The target is a CZB domain-containing protein from Gammaproteobacteria.

Target sequence: MDHAVWKNTIYRLIDQQHFHEPVSDHAQCRLGKWYFEGQGAELFAHKPGFRELDGPHKRVHESGKAALHAREQGDMKSMVEQLKTMENASMQVVHCIDRLLESA

Starting binder sequence: NMTFTELLARQARLEREAREKAEKEYQEMKKKLADGDYYVVPLFLEDENGNFYYKFLIIKEDAQ

Structure prediction before any mutation:
């Protein structure tokens, strides 16, 4: 939910041309809080995939914000490149989550 | 009661399944789009009853 909702917010803001509505950094969203401060850090820090999650999760947030910036500047080519980066990073997040939860 | 960890697993599965489902439609749309390069993205949406669905967003790379 929150990971997919964050991405959908990026697409909504691009479509509505609302470029200044704040979006969370990767550490401040629910997944980030779970990872750094919550049950992720407590129960899953030793699992395969856990440490590997942070990079792509950060990249989702960074590329999403960069896509908004590119759209604001009218740079549609850069916007699409950043969105492709965001979606690739999102799938890396999904794969990491699958690995760390597969055997509990 | 579903923990956030369990919700996270469900959301990851739903995203993977939506992308697998959308891959064929994406390739079909790519063939049908006449000029320019297009980028097609599934959006995850939630209806008023809490059901998840997706629809495609089509972005033309060279559009002004």
């Amino acid at each position: 939910m929150d990971h997919a909702v964050w991405k959908n917010t990026i697409y909504r803001l691009i479509d509505q041309q609302h470029f200044h509505e704040p979006v969370s950094d990767h550490a401040q969203c629910r997944l980030g809080k779970w990872y750094f401060e919550g049950q992720g850090a407590e129960l899953f820090a030793h699992k395969p995939g856990f440490r590997e999650l942070d990079g792509p999760h950060k990249r989702v947030h960074e590329s999403g914000k960069a896509a908004l910036h590119a759209r604001e500047q009218g740079d549609m080519k850069s916007m699409v490149e950043q969105l492709k980066t965001m979606e690739n990073a999102s799938m890396q997040v999904v794969h990491c989550i699958d690995r760390l939860l597969e055997s509990a | 009661n579903m923990t956030f960890t369990e919700l996270l697993a469900r959301q990851a599965r739903l995203e993977r399944e939506a992308r697998e489902k959308a891959e064929k439609e994406y390739q079909e749309m790519k063939k049908k789009l006449a000029d320019g390069d297009y980028y097609v993205v599934p959006l995850f949406l939630e209806d008023e009853n809490g059901n998840f669905y997706y629809k495609f967003l089509i972005i033309k790379e060279d559009a002004q």

Every structure and binding outcome here comes from computation, not experiment.

## Candidate 1

Combining R16E in the minibinder's helix with F44H and L45Y in its first strand is predicted to be harmful. The changes reverse a charge and make two hydrophobic side chains more polar. Neither this candidate nor the start docks convincingly, so contacts cannot explain the decline. The start remains the best design so far.

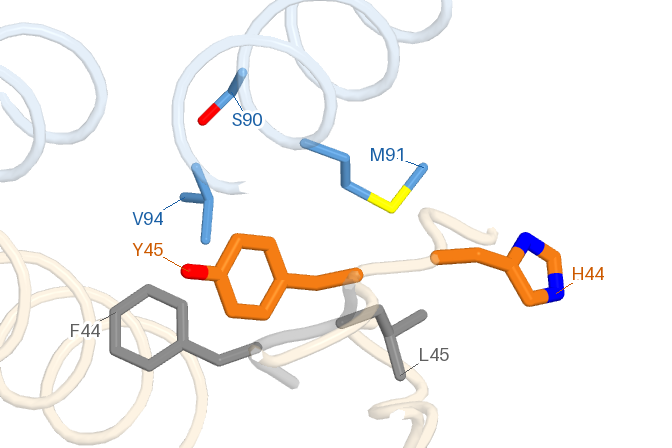
F44H and L45Y near target Ser90, Met91 and Val94, with the old binder overlaid on the new pose (old side chains gray, new ones orange, target blue). Dashes in these pictures mark polar contacts in a single prediction; the text follows the consensus of the predictions, so the two can differ.

## Candidate 2

R19H in the helix, F52L in the second strand and E61F in the terminal loop are predicted to be harmless, leaving the design about level with the start. His19 rests against target Met91 and Phe61 against target Val80, while Leu52 finds no lasting partner. These contacts bring no clear gain, and the changes are dropped.

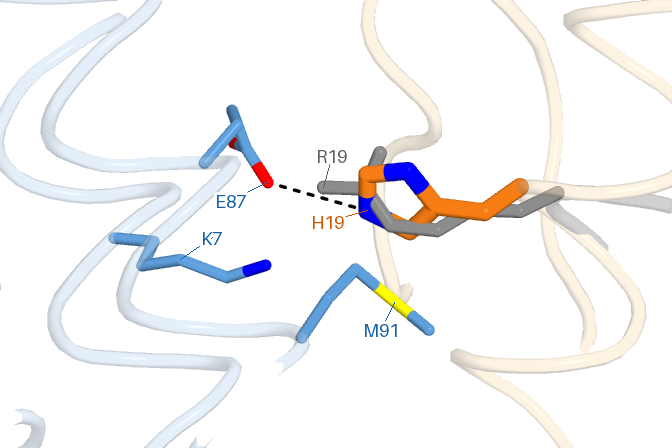
R19H beside target Lys7, Glu87 and Met91.

## Candidate 3

The helix changes L8V and E15Y, with A63L in the terminal loop, are predicted to be tolerated, with no real gain or loss. The binder's placement stays uncertain, so little can be learned about these side chains. The start is retained.

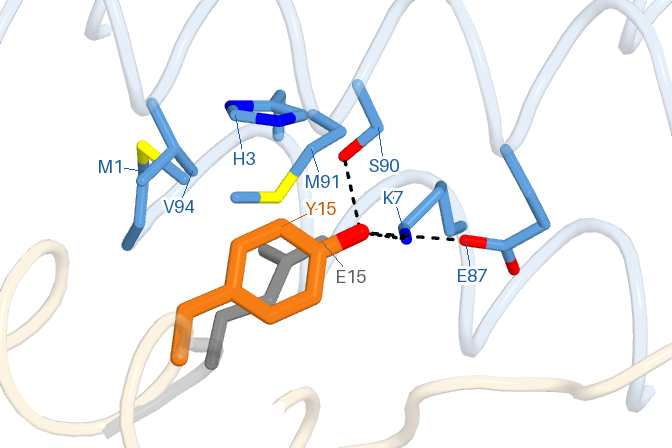
E15Y among target residues including Lys7, Glu87, Ser90 and Val94.

## Candidate 4

Pairing F52M in the second strand with E61F in the loop is predicted to be highly advantageous. The binder now has a defined pose, with Met52 against target Ala4 and Phe61 making no consistent contact. Flexible methionine may fit beside that small helical residue better than a rigid ring does. Candidate 2 also had E61F, which hints that Met52 or keeping Arg19 matters, but neither is isolated. Both changes are kept, making this the best design so far.

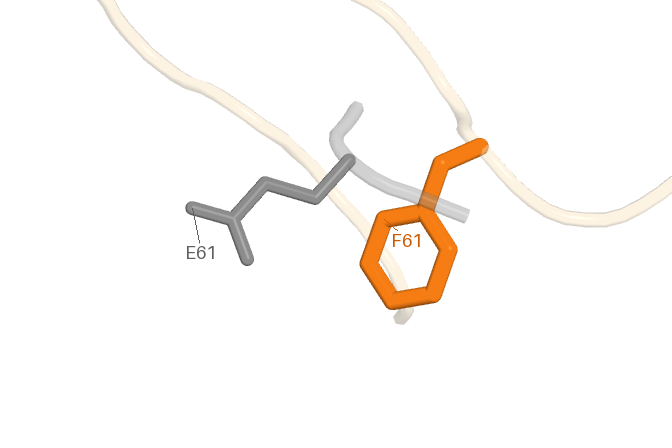
E61F with the old binder overlaid on the new pose and no target residue close enough to draw.

## Candidate 5

Q11A and R19K in the helix, plus G50L in the second strand, are predicted to be very damaging. Binder Arg19 formed a salt bridge with target Glu87, hydrogen-bonded to its backbone and leaned on Met91. Lys19 loses the hydrogen bond, perhaps because it lacks arginine's reach and multiple donors. Ala11 meets target Met1, and Leu50 stays clear of the target. The pose also shifts: binder Tyr39 leaves target Lys77 for Tyr11 and Leu83, and binder Val41 loses target Val80 and Lys84. Candidate 4 stands.

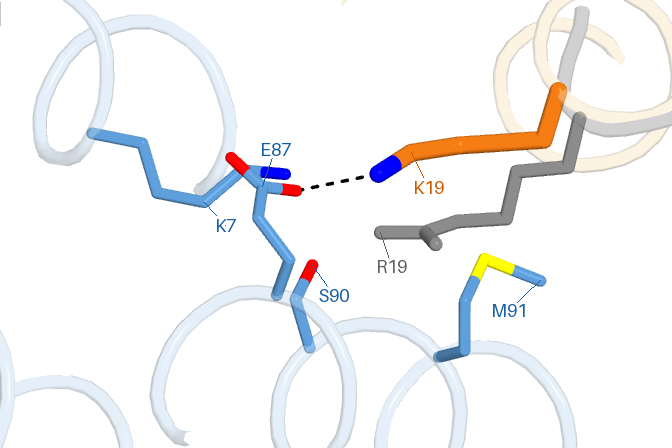
R19K beside target Lys7, Glu87, Ser90 and Met91.

## Candidate 6

A strongly harmful effect is predicted for L7Q in the helix together with Y39W in the first strand. Binder Leu7 only grazed target Asp2 and Arg30, and Gln7 still grazes Arg30. Trp39 keeps the tyrosine's contacts with target Lys77 and Val80 and adds Lys84. Binder Ala9 also reaches target Leu101, and Arg19 hydrogen-bonds to target Ser90. The contacts do not explain the drop, and neither change is kept.

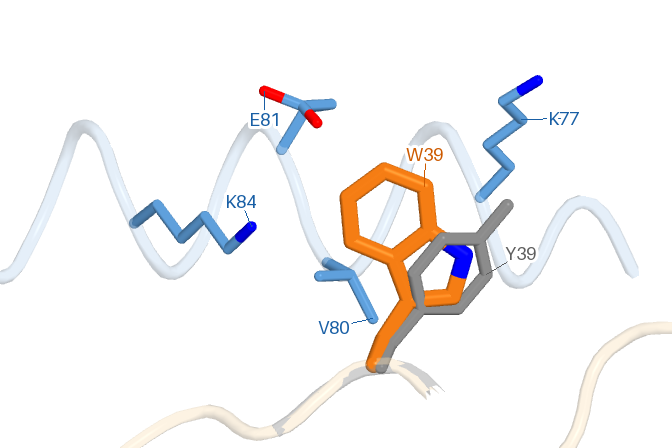
Y39W near target Lys77, Val80, Glu81 and Lys84.

## Candidate 7

L7A in the helix, with P42S and E46Q in the first strand, is predicted to be severely damaging. No reliable pose survives. Binder Leu7 and Pro42 were marginal to the interface, while Glu46 lay against target Ala4 and made a backbone hydrogen bond to Asn8. Glutamine could in principle do the same, so lost support for the binder's own fold is a possible cause. All are discarded.

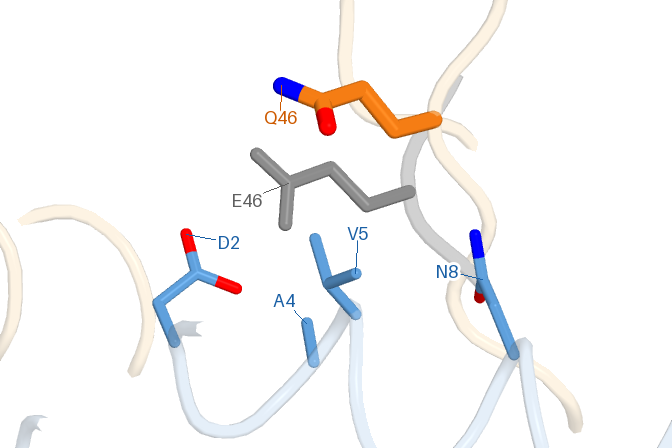
E46Q overlaid on the earlier design's pose, near target Asp2, Ala4, Val5 and Asn8.

## Candidate 8

The combination of F4M in the helix, L45F in the first strand and L57F in the second is predicted to be harmful. Binder Phe4 nestled against target Arg30, Leu31 and Trp34, and the slimmer Met4 loses Leu31. Phe45 keeps target Asn8 but gives up Tyr11, which Phe57 now contacts. The pose shifts, separating binder Leu8 from target Ile97 and breaking the hydrogen bond from binder Glu15 to target Ser90. Redistributing bulk seems to unseat the helix, and Candidate 4 stays ahead.

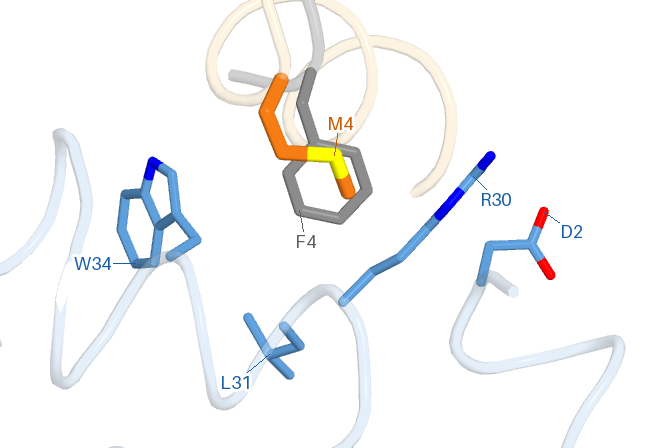
F4M beside target Asp2, Arg30, Leu31 and Trp34.

## Candidate 9

A12L and E15M in the helix, alongside F44A in the first strand, are predicted to be very harmful. The model can no longer place the binder with confidence. Binder Ala12 sat against target Val94 and Ile97, where leucine may be too large. Methionine cannot reproduce Glu15's salt bridge to target Lys7 or its hydrogen bond to Ser90, and F44A removes a ring that lay on target Glu87. Any of these could contribute, and none is kept.

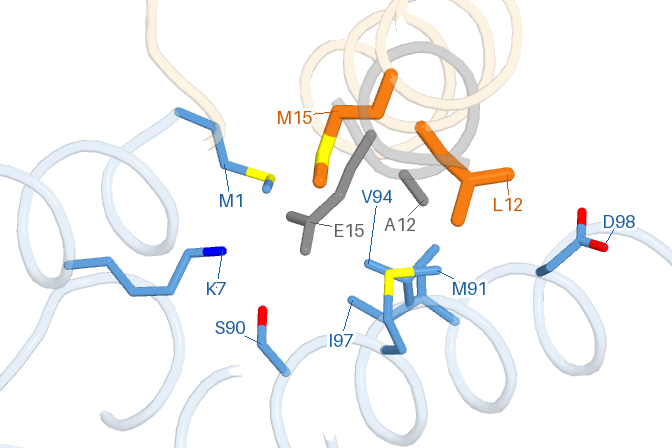
E15M and A12L near target Lys7, Ser90, Val94 and Ile97.

## Candidate 10

T5E in the helix, with Y39W and E46A in the first strand, is predicted to be helpful. Like the threonine, Glu5 hydrogen-bonds to target Trp34 and touches target Phe44 and Leu101. It loses a hydrogen bond to Gln39, but its longer chain now lies against the Trp34 ring. Binder Trp39 adds target Met76 to Lys77 and Val80, a largely nonpolar surface that should suit a broad indole. Ala46 loses contact with target Ala4 but retains the backbone hydrogen bond to Asn8.

Y39W also appeared in Candidate 6, so its value may depend on the accompanying changes. All three carry forward into the new best design so far.

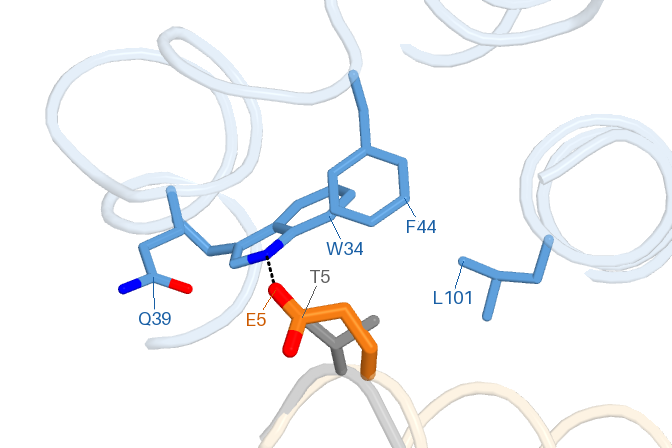
T5E beside target Trp34, Gln39, Phe44 and Leu101.

## Candidate 11

The helix changes E20A and K30Q, combined with F44I in the first strand, are predicted to be damaging. Binder positions 20 and 30 do not engage the target before or after. Ile44 preserves the backbone hydrogen bonds to target Lys7 and Glu87 but loses the ring's contact with Glu87, and binder Ala12 slips off target Val94. A flat ring may fit here better than a branched chain. Candidate 10 is retained.

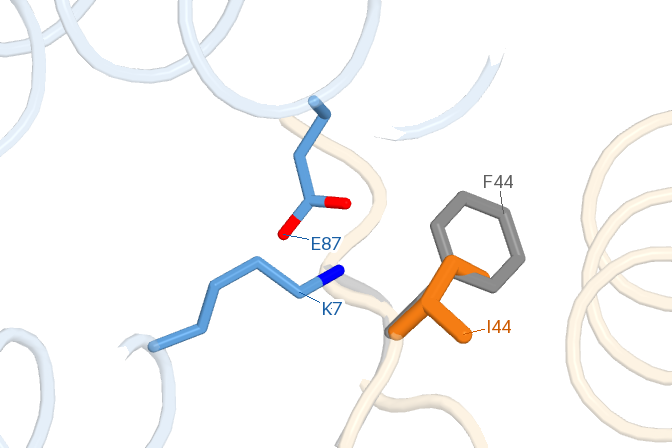
F44I beside target Lys7 and Glu87.

## Candidate 12

Introducing F4W and Q11Y in the helix and M52Y in the second strand is predicted to be highly damaging. Trp4 touches the same target residues as Phe4. Tyr11 extends from target Met1 to His3 and Ala4, while Tyr52 keeps Ala4 and adds contact with Met1, including a hydrogen bond to its backbone. Binder Glu5, however, no longer lies against target Trp34. The larger rings may crowd this end of the interface, though the contacts explain little of so large a drop. The changes are set aside.

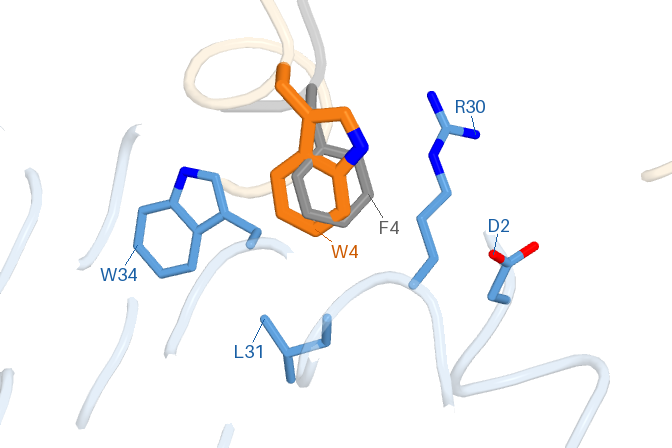
F4W beside target Asp2, Arg30, Leu31 and Trp34.

## Candidate 13

Reverting E5T in the helix and A46E in the first strand, while adding the nearby F44Y, is predicted to be strongly harmful. Thr5 regains its hydrogen bond to target Gln39 but no longer lies against Trp34. Glu46 keeps the backbone bond to target Asn8. Tyr44 loses both the packing and the backbone bond with target Glu87, and binder Trp39 and Val41 lose target Met76 and Val80, respectively. The added hydroxyl may displace the strand, but the reversions cloud that reading. Candidate 10 stands.

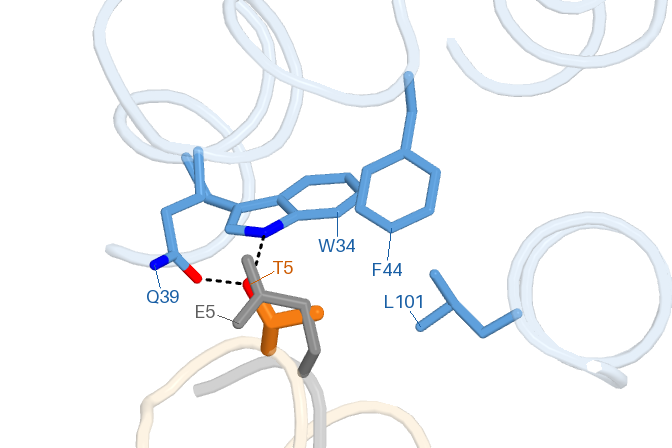
E5T beside target Trp34, Gln39, Phe44 and Leu101.

## Candidate 14

E5M, L7F and A9D, all in the helix, are predicted to be harmless, performing about as well as the best design so far. Met5 gives up the hydrogen bond to target Trp34 but still covers Trp34, Phe44 and Leu101 and adds Leu100. Phe7 makes fuller contact with target Asp2 and Arg30, as Asp9 does with Leu101. Extra packing may offset the lost bond. With no clear gain, the changes are not adopted.

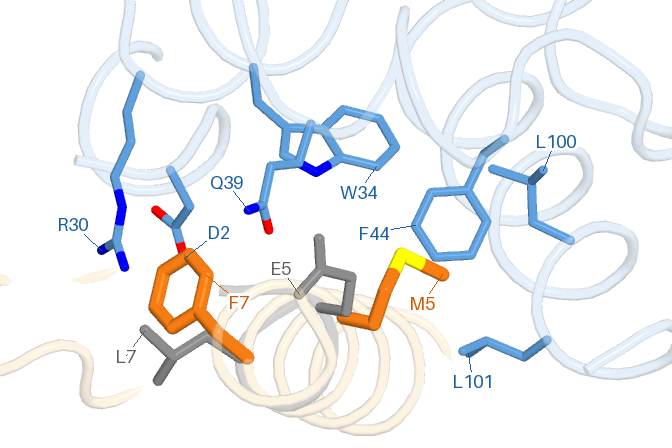
E5M and L7F near target Asp2, Arg30, Trp34, Phe44 and Leu101.

## Candidate 15

Changing the second strand with G50L, F56L and K60P is predicted to be advantageous. Leu50 just brushes target Val5, and positions 56 and 60 remain out of contact. Elsewhere, binder Leu57 gains target Tyr11 and binder Ala63 gains target Met76. The benefit may be indirect, through the way the strand and following loop sit. G50L was also in Candidate 5, so it is no guarantee of improvement. All three are kept in the new best design so far.

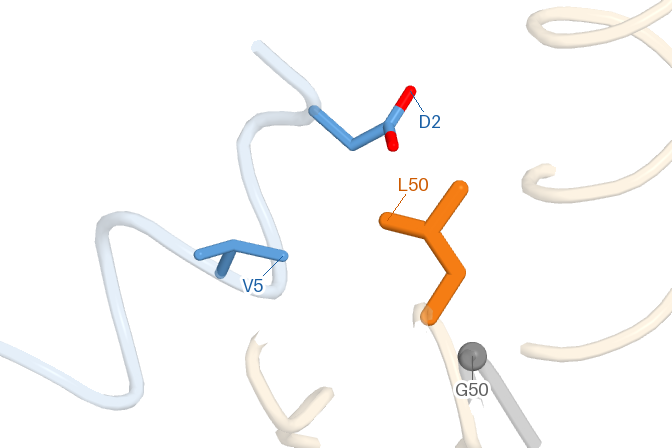
G50L near target Asp2 and Val5.

## Candidate 16

L8R and R19L in the helix, with L45A in the first strand, are predicted to be severely harmful. Docking becomes unreliable again. Arg8 puts a charge where leucine sat among target Leu31, Trp34 and Ile97. Leu19 cannot form the arginine's polar bonds with target Glu87, and Ala45 removes most of a side chain that lay against target Lys7, Asn8 and Tyr11. Each is a plausible cause, and none is carried forward.

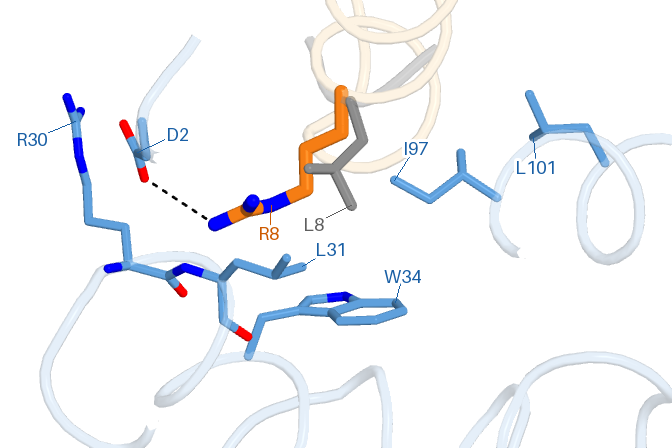
L8R among target residues including Leu31, Trp34, Ile97 and Leu101.

## Candidate 17

For A12M in the helix, K55V in the second strand and A63V in the loop, the predicted effect is very damaging. Met12 still touches target Val94 and Ile97, and Val63 still touches Met76, but the short Val55 loses the lysine's contact with target Tyr11. Binder Ala46 gains a backbone hydrogen bond to target Asn8, while binder Val41 loses target Val80 and Leu43 loses target Leu83 and Glu87. As with leucine in Candidate 9, bulk at position 12 may push the binder out of position. The changes are dropped.

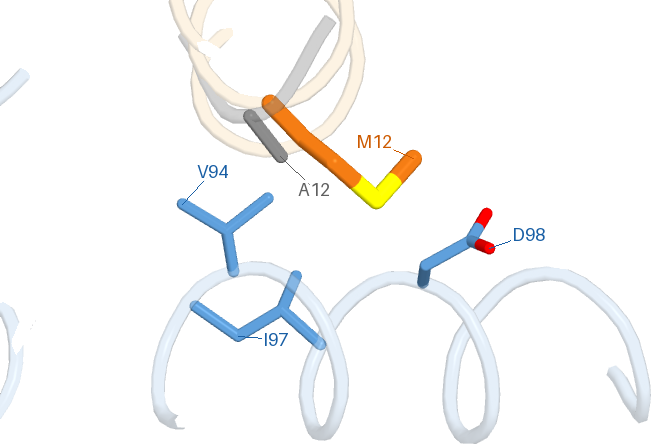
A12M beside target Val94, Ile97 and Asp98.

## What the predictions favor

Candidate 15 is the best design overall and is predicted to bind far better than the start, with a confidently modelled interface. It carries T5E, Y39W, E46A, G50L, F52M, F56L, K60P and E61F.

Final binder sequence: NMTFEELLARQARLEREAREKAEKEYQEMKKKLADGDYWVVPLFLADENLNMYYKLLIIPFDAQ

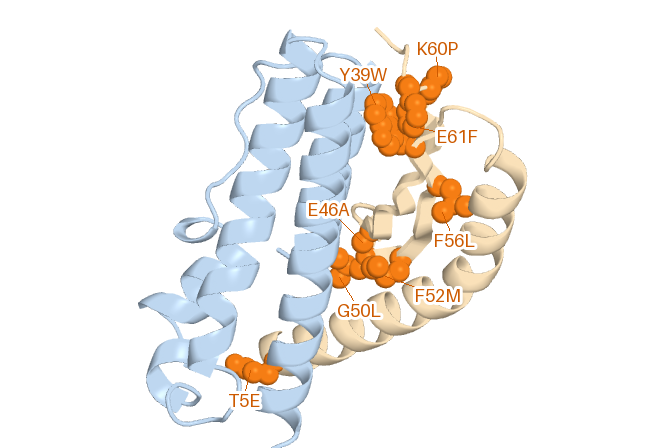
The final complex, with the target pale blue, the binder pale orange and side chains that differ from the start as orange spheres.

Because changes always came in groups, preferences at single positions are inferences. On the binder's helix, the predictions favor hydrophobic Phe4 and Leu8 against the target surface formed by Leu31, Trp34 and Ile97. Position 5 suits a long side chain, glutamate or methionine, across target Trp34, Phe44 and Leu101, while position 12 favors a small alanine against Val94 and Ile97. Charge pairing follows, with binder Glu15 meeting target Lys7, Arg16 meeting Asp98, and Arg19 meeting Glu87.

On the first strand, the favored design sets Trp39, Val41 and Leu43 along the target helix running from Met76 to Glu87. Binder Phe44 makes backbone hydrogen bonds to target Lys7 and Glu87, Leu45 lies against Asn8 and Tyr11, and Ala46 bonds to the backbone of Ala4. From the second strand, Met52 covers target Ala4, Tyr53 hydrogen-bonds to Asn8, Lys55 and Leu57 meet Tyr11, and Ile59 covers Met76 and Val80.

The predictions argue against bulk at binder position 12, charge at position 8, and replacing Phe4, Arg19, Phe44 or Leu45, even with similar residues. Added contacts alone do not signal progress, and the favored changes are those that leave both helix and strands seated on the target.